# A nanobody against large ribosomal subunit protein uL18

The target is large ribosomal subunit protein uL18.

Target sequence: MKVDRKTATHRRHQRIRRKIAGTPEQPRLAVYRSNRHIYAQVIDDVHQRTLVAASTLEAPLRSGEEGTATCEAATAVGRLVAERAKEKGITAVVFDRGGKLYHGRVKAVADAAREAGLDF

Starting nanobody, numbered sequentially along the chain: QVQLVESGGGLVQAGGSLRLSCAASGFTDEILGMAWYRQAPGKEREWVAAINTGIGDTKYADSVKGRFTISRDNAKNTVYLQMNSLKPEDTAVYYCYVLSSGDYWGQGTQVTVSA

This is the structural model for those sequences.
């Protein structure tokens, strides 16, 4: 049986893979979604800070316990996060779809952010 | 196991204060936001307040602005709801909500405000 140090070394090598990373000059626009919510944030990975964020958490859910993240909601989130980024002087980002395919709600966020003036 | 444990509910006279807590544990994915909802008898569950866990930004329903404050302990993934100047209309079961890889709800804690 191999020593735990060999496992740790293997873990390091397996985990040293390129991730999409944001800088202060070109921060990362990351998108997350659940059945109820869409969440977008602009992140400086160098300083480990979220610079701006927008999400459907900012609006009341519909009546009851039901909530549905829709492409229309995703468009609104994309527009809002882009507007907030521009208010802080951020115009260029790198897009991080979070391992999701580039269509549907993720695409709607990205399209709206571009239409609102983010370059990526 | 993901767990959301609410506490701090109880009976209080109008004009009084309560502080609710919700401890979040067992999450393997990033917690993106935390919120409080409430449901009064015979009514639908309504949103009360939310906090973005990245930037700390907070939002409130109009009915509670200026009276309620949402906050969190970054180190413990615990969200609080400070409820001041309570009114009988605030009587409800208060539910903790967490957004992470999905939608997560607590069991609720009863708040009763007597006239």
């Amino acid at each position: 049986m191999k020593v735990d140090r060999k496992t740790a070394t293997h873990r390091r090598h397996q985990r040293i893979r390129r991730k999409i990373a944001g800088t202060p000059e070109q921060p990362r626009l990351a998108v997350y979604r659940s059945n109820r919510h869409i969440y977008a944030q602009v992140i400086d990975d160098v300083h480990q800070r979220t610079l701006v964020a927008a999400s459907t958490l900012e609006a009341p859910l519909r009546s009851g316990e039901e909530g549905t993240a829709t492409c229309e909601a995703a468009t609104a989130v994309g527009r809002l996060v882009a507007e907030r980024a521009k208010e802080k002087g951020i115009t260029a980002v790198v897009f991080d779809r979070g391992g999701k395919l580039y269509h549907g709600r993720v695409k709607a966020v990205a399209d709206a952010a571009r239409e609102a003036g983010l370059d990526f | 196991q993901v767990q959301l444990v609410e506490s701090g509910g109880g009976l209080v006279q109008a004009g009084g204060s309560l502080r609710l807590s919700c401890a979040a544990s067992g999450f393997t994915d990033e917690i993106l936001g935390m919120a409080w909802y409430r449901q009064a008898p015979g009514k639908e569950r309504e949103w009360v307040a939310a906090i973005n866990t990245g930037i700390g930004d907070t939002k409130y329903a109009d009915s509670v602005k200026g009276r309620f404050t949402i906050s969190r302990d970054n180190a413990k993934n615990t969200v609080y709801l400070q409820m001041n100047s309570l009114k009988p209309e605030d009587t409800a079961v208060y539910y903790c909500y967490v957004l992470s890889s999905g939608d997560y709800w607590g069991q609720g804690t009863q708040v009763t405000v007597s006239a």

All structures and effects described here are predicted by computation, and none has been measured in the laboratory.

## 1. Candidate L99I

The mutation L99I, in the binder's CDR3, is predicted to be deleterious. Leu99 rests against the target's His37, Tyr39 and Leu57, whereas the isoleucine candidate cannot be placed reliably. The two side chains are equal in size, so the position of the branch probably matters. Leucine stays.

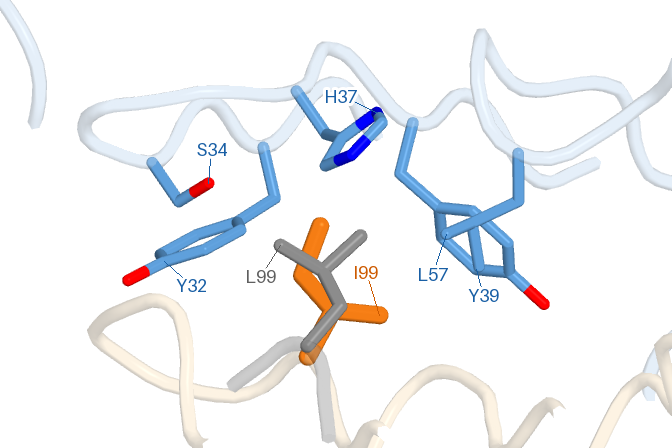
L99I near target His37, Tyr39 and Leu57, with the old side chain gray, the new one orange and target residues blue. In every panel, a dashed line is a polar contact in that particular model; only those that persist from model to model count as bonds in the text.

## 2. Candidate A50L

With A50L in CDR2, the modelled interaction gets weaker. The methyl group of Ala50 touches target Leu57, and no dependable binding geometry emerges with leucine. There may be too little room for a larger group, and the starting design is retained.

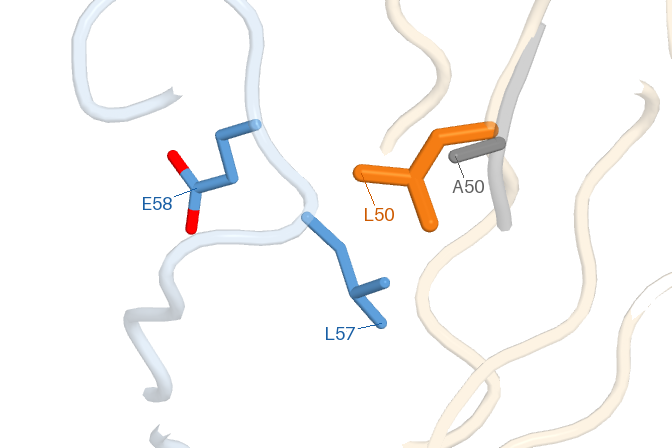
A50L beside target Leu57 and Glu58.

## 3. Candidate K59F

K59F, in CDR2, is predicted to stabilize the complex greatly. Both side chains lie against target Glu58, but lysine also brings a positive charge close to target Arg84. Phenylalanine plausibly helps by removing that repulsion while supplying a flat packing surface. The binder's Trp47 also shifts from target Pro60 to Arg62. This candidate becomes the best design so far.

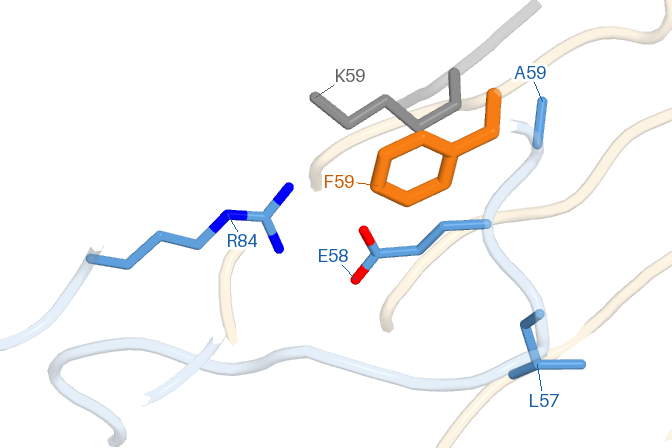
K59F with target Glu58 and Arg84.

## 4. Candidate D103E

The CDR3 mutation D103E is computed to be highly unfavorable. Asp103 hydrogen-bonds to target Ser34 and to the backbone of Asn35 and Arg36. Glutamate still touches these residues but loses the bond to Asn35. Its charge is the same, which suggests that the extra methylene spoils a precise fit to the loop. Aspartate is kept.

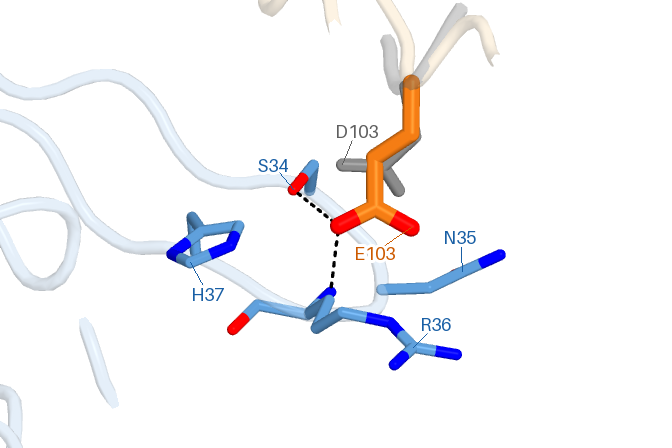
D103E at target Ser34, Asn35 and Arg36.

## 5. Candidate G54A

With G54A in CDR2, the modelled interaction gets stronger. Glycine only grazes Thr50, on a target strand, while alanine settles against it. The added methyl group probably fills a small gap, and it may also stiffen the binder's loop. The mutation is carried forward alongside K59F.

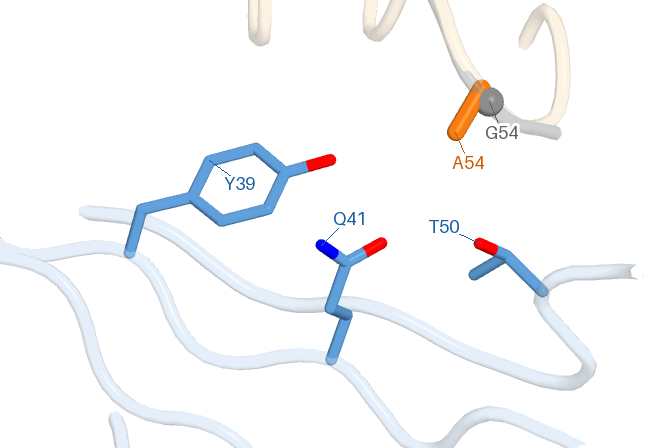
G54A near target Tyr39, Gln41 and Thr50.

## 6. Candidate G102L

G102L, in CDR3, is predicted to be roughly neutral. The glycine backbone hydrogen-bonds to target Tyr32; leucine gives up that bond and merely brushes target Ser34. The contacts do not explain why the loss costs so little. The mutation is not adopted.

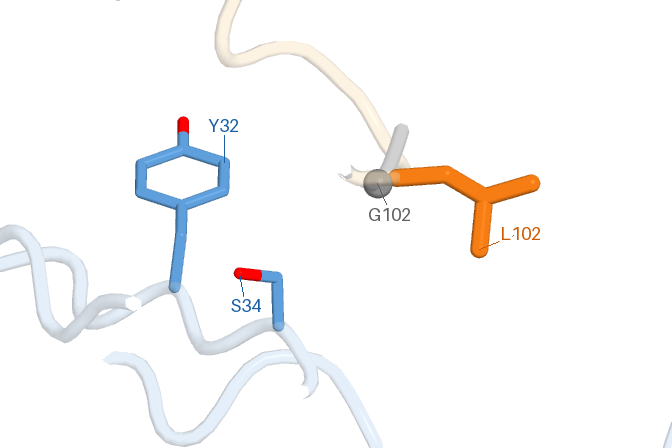
G102L with target Tyr32 and Ser34.

## 7. Candidate N52W

In CDR2, N52W is predicted to destabilize the complex severely. Asn52 lies against target Tyr39 and hydrogen-bonds to it, but with tryptophan the binding arrangement becomes uncertain. The indole ring is probably too bulky for this site, and the best design so far stands.

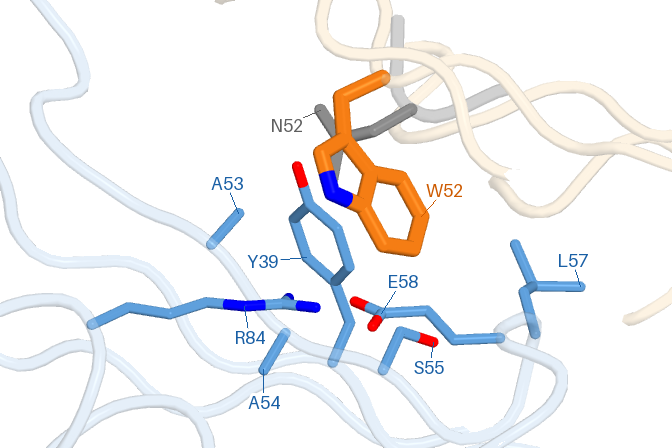
N52W among target Tyr39, Ala53 and Leu57.

## 8. Candidate D103Q

The modelled interaction gets much weaker with the CDR3 mutation D103Q. No trustworthy arrangement replaces the hydrogen bonds from aspartate to the target's Ser34 to Arg36 loop. Glutamine is both longer and uncharged; taken with the glutamate result, this suggests that the loop prefers a short carboxylate side chain. Asp103 remains.

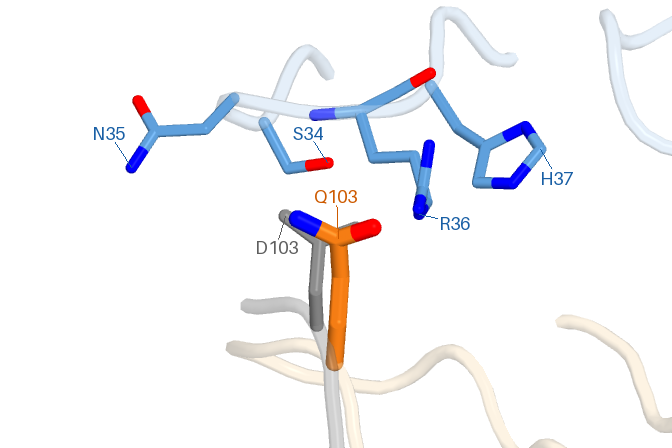
D103Q beside target Ser34, Asn35 and Arg36.

## 9. Candidate A35M

A35M, in CDR1, is predicted to be strongly deleterious. Ala35 has no persistent target contact, and methionine reaches target Leu57. However, the binder's Tyr37 trades its hydrogen bond to target His37 for one to Arg62, while binder Trp47 loses both its bond to the target's Leu57 backbone and its contact with Glu58. The added bulk appears to disturb its neighbours, so alanine stays.

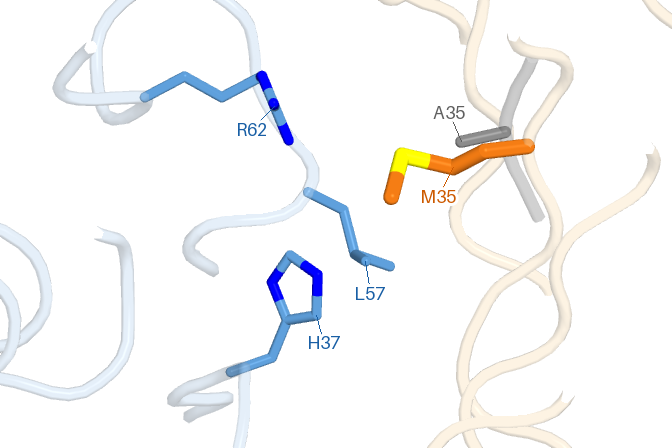
A35M with target His37, Leu57 and Arg62.

## 10. Candidate A50L

Made now in the design carrying K59F and G54A, the CDR2 mutation A50L is computed to be very unfavorable. Alanine still touches target Leu57, and the leucine candidate again lacks a well-defined placement. Crowding remains the likely cause, and Ala50 is retained.

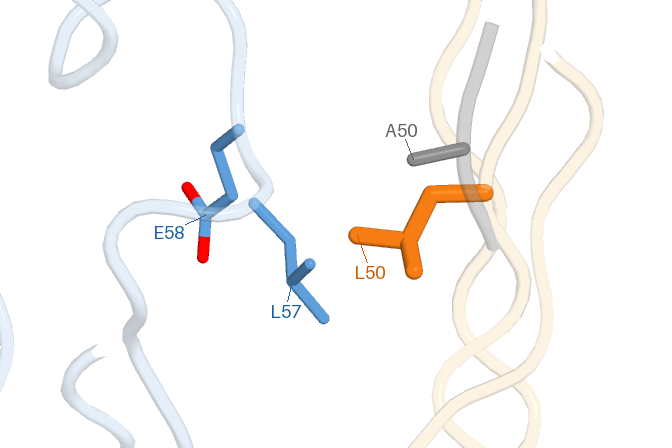
A50L next to target Leu57 and Glu58.

## 11. Candidate N52L

N52L, in CDR2, is predicted to be beneficial. Asparagine's hydrogen bond and packing with target Tyr39 give way to leucine contacts with target Ala53 and Leu57, and the binder's Leu99 also leaves Tyr39. A medium-sized hydrocarbon seems to match these nonpolar partners well enough to outweigh the losses. N52L joins K59F and G54A in the best design so far.

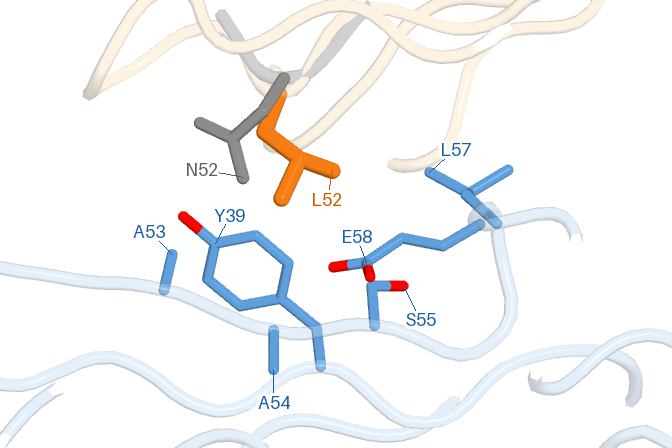
N52L among target Tyr39, Ala53 and Leu57.

## 12. Candidate F59Y

With F59Y in CDR2, the modelled interaction is essentially unchanged. Tyrosine lies against target Glu58 as phenylalanine does, and binder Trp47 gains a contact with target Leu57. The ring appears to be the useful feature, with the hydroxyl adding little. Phe59 is kept.

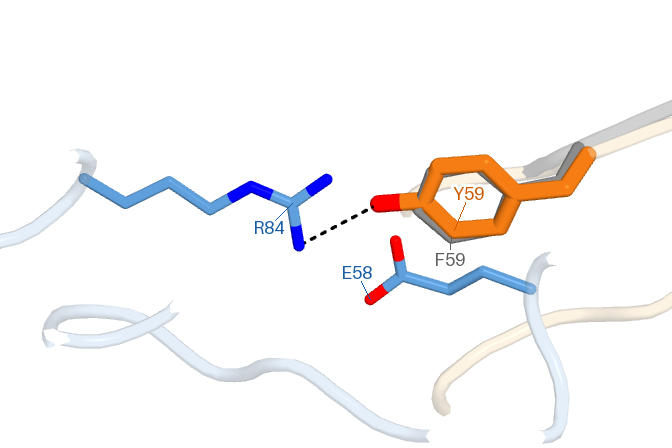
F59Y with target Glu58 and Arg84.

## 13. Candidate F59R

At the same position, F59R is predicted to destabilize the complex markedly. Arginine keeps the packing against target Glu58 and adds a salt bridge to it, but returns a positive charge to the vicinity of target Arg84. Binder Trp47 also loses touch with target Arg62. Repulsion and loss of the ring probably outweigh the ion pair, and the candidate is dropped.

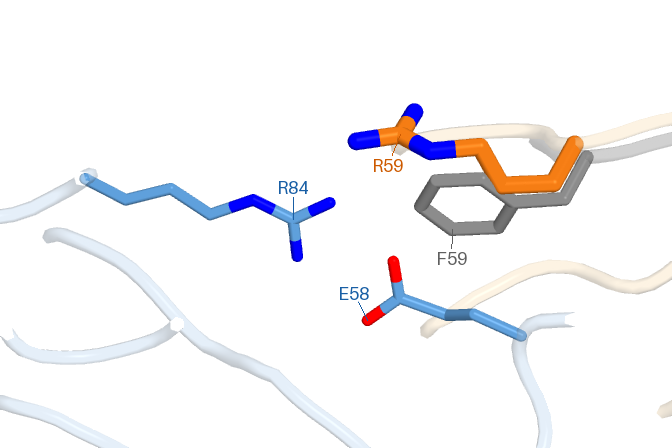
F59R near target Glu58 and Arg84.

## 14. Candidate L52R

The CDR2 mutation L52R is computed to be strongly unfavorable. Arginine touches target Tyr39 and Ala53 and forms a salt bridge with Glu58, but sits near the like charge of Arg84. Target Leu57 loses its packing with binder positions 50, 52 and 97, and its backbone bond to Trp47. New contacts from binder Tyr37 and Leu99 apparently cannot compensate. Leu52 stays.

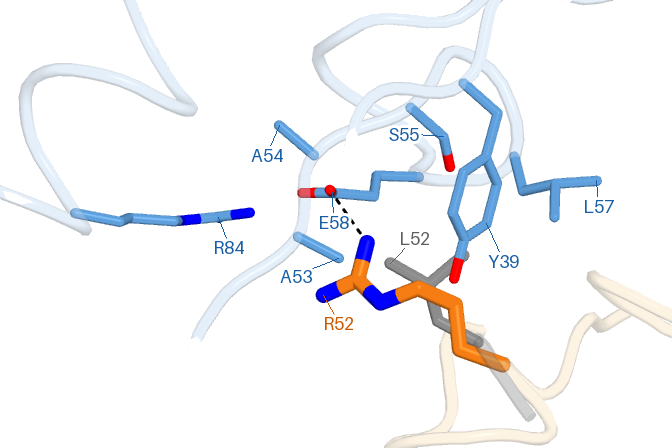
L52R with target Tyr39, Ala53, Leu57, Glu58 and Arg84.

## 15. Candidate F59L

With F59L in CDR2, the modelled interaction gets far weaker. Leucine still touches target Glu58, and binder Leu99 regains target Tyr39, so the contacts alone do not account for the drop. Since leucine is uncharged, avoiding repulsion seems insufficient here, and a broad aromatic face probably matters in itself. Phenylalanine is retained.

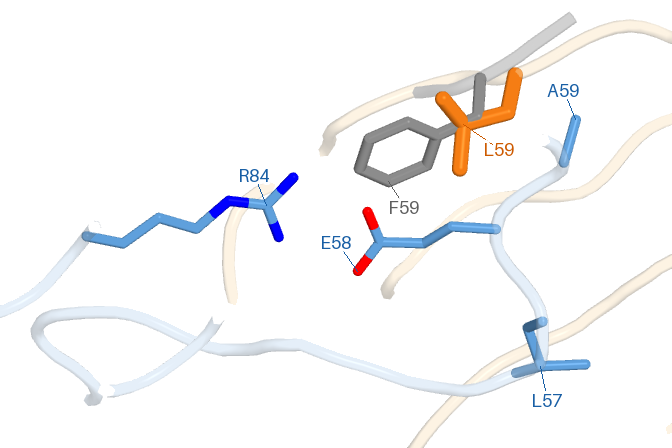
F59L beside target Leu57, Glu58, Ala59 and Arg84.

## 16. Candidate I55Y

I55Y, in CDR2, is predicted to be deleterious. Ile55 covers Thr50, Val52 and Ala53 on a target strand. Tyrosine lies along Thr50, Leu51 and Val52, hydrogen-bonding to their backbone and to target Lys88. Among other shifts, binder positions 52 and 55 both lose target Ala53, and Trp47 moves from target Arg62 to Pro60. The new bonds, which must compete with water, may not repay the lost packing. Isoleucine stays.

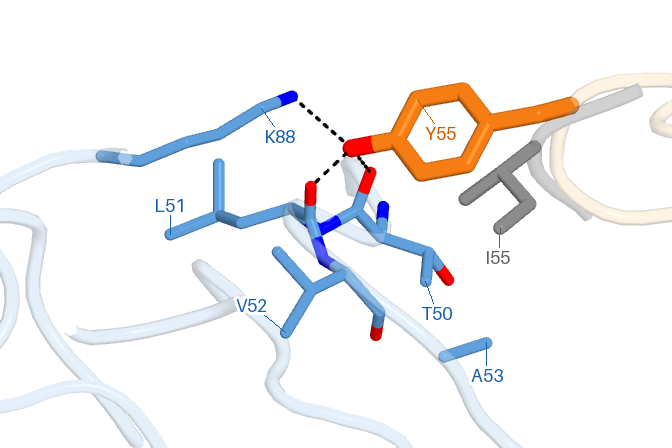
I55Y along target Thr50, Leu51, Val52 and Ala53, with Lys88.

## The resulting design and what the target favors

The best design overall is candidate 11, which carries K59F, G54A and N52L. Its modelled interaction is much stronger than that of the starting nanobody, and its interface is predicted with confidence.

Final sequence: QVQLVESGGGLVQAGGSLRLSCAASGFTDEILGMAWYRQAPGKEREWVAAILTAIGDTFYADSVKGRFTISRDNAKNTVYLQMNSLKPEDTAVYYCYVLSSGDYWGQGTQVTVSA

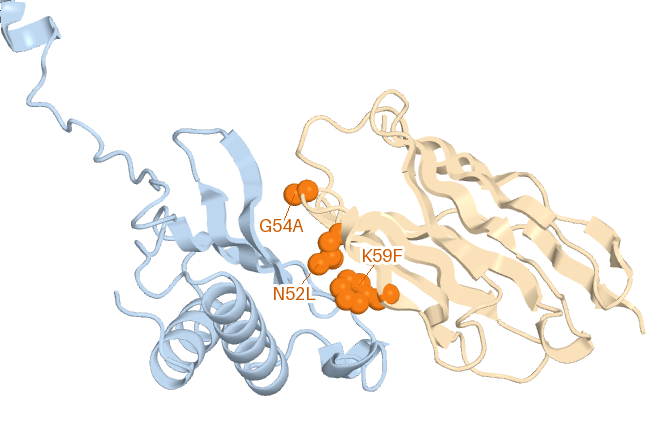
The whole final complex, with the target pale blue, the binder pale orange and the side chains from N52L, G54A and K59F as orange spheres.

The predictions favor a binder that surrounds target Leu57 with closely fitted hydrophobic groups: a small alanine at 50, leucines at 52 and 99, and the ring of Tyr97. Framework Trp47 adds a hydrogen bond to the Leu57 backbone. On the target's strands, compact nonpolar Ala54 and Ile55 of the binder cover the stretch from Thr50 to Ala53, and binder Leu32 meets Tyr32 and Tyr39.

At binder position 59, the predictions favor an aromatic ring, phenylalanine or tyrosine, against target Glu58. At 103 they favor aspartate, whose short reach seems to suit the target's Ser34 to Arg36 loop.

They argue against extra bulk at binder positions 35 and 50, tryptophan at 52, tyrosine at 55, leucine at 59, isoleucine at 99 and longer side chains at 103. Positive charge at 52 or 59 is also disfavored, probably in part because reaching target Glu58 brings it near Arg84. In these models, an added salt bridge or hydrogen bond is a poor trade when it disturbs the packing already in place.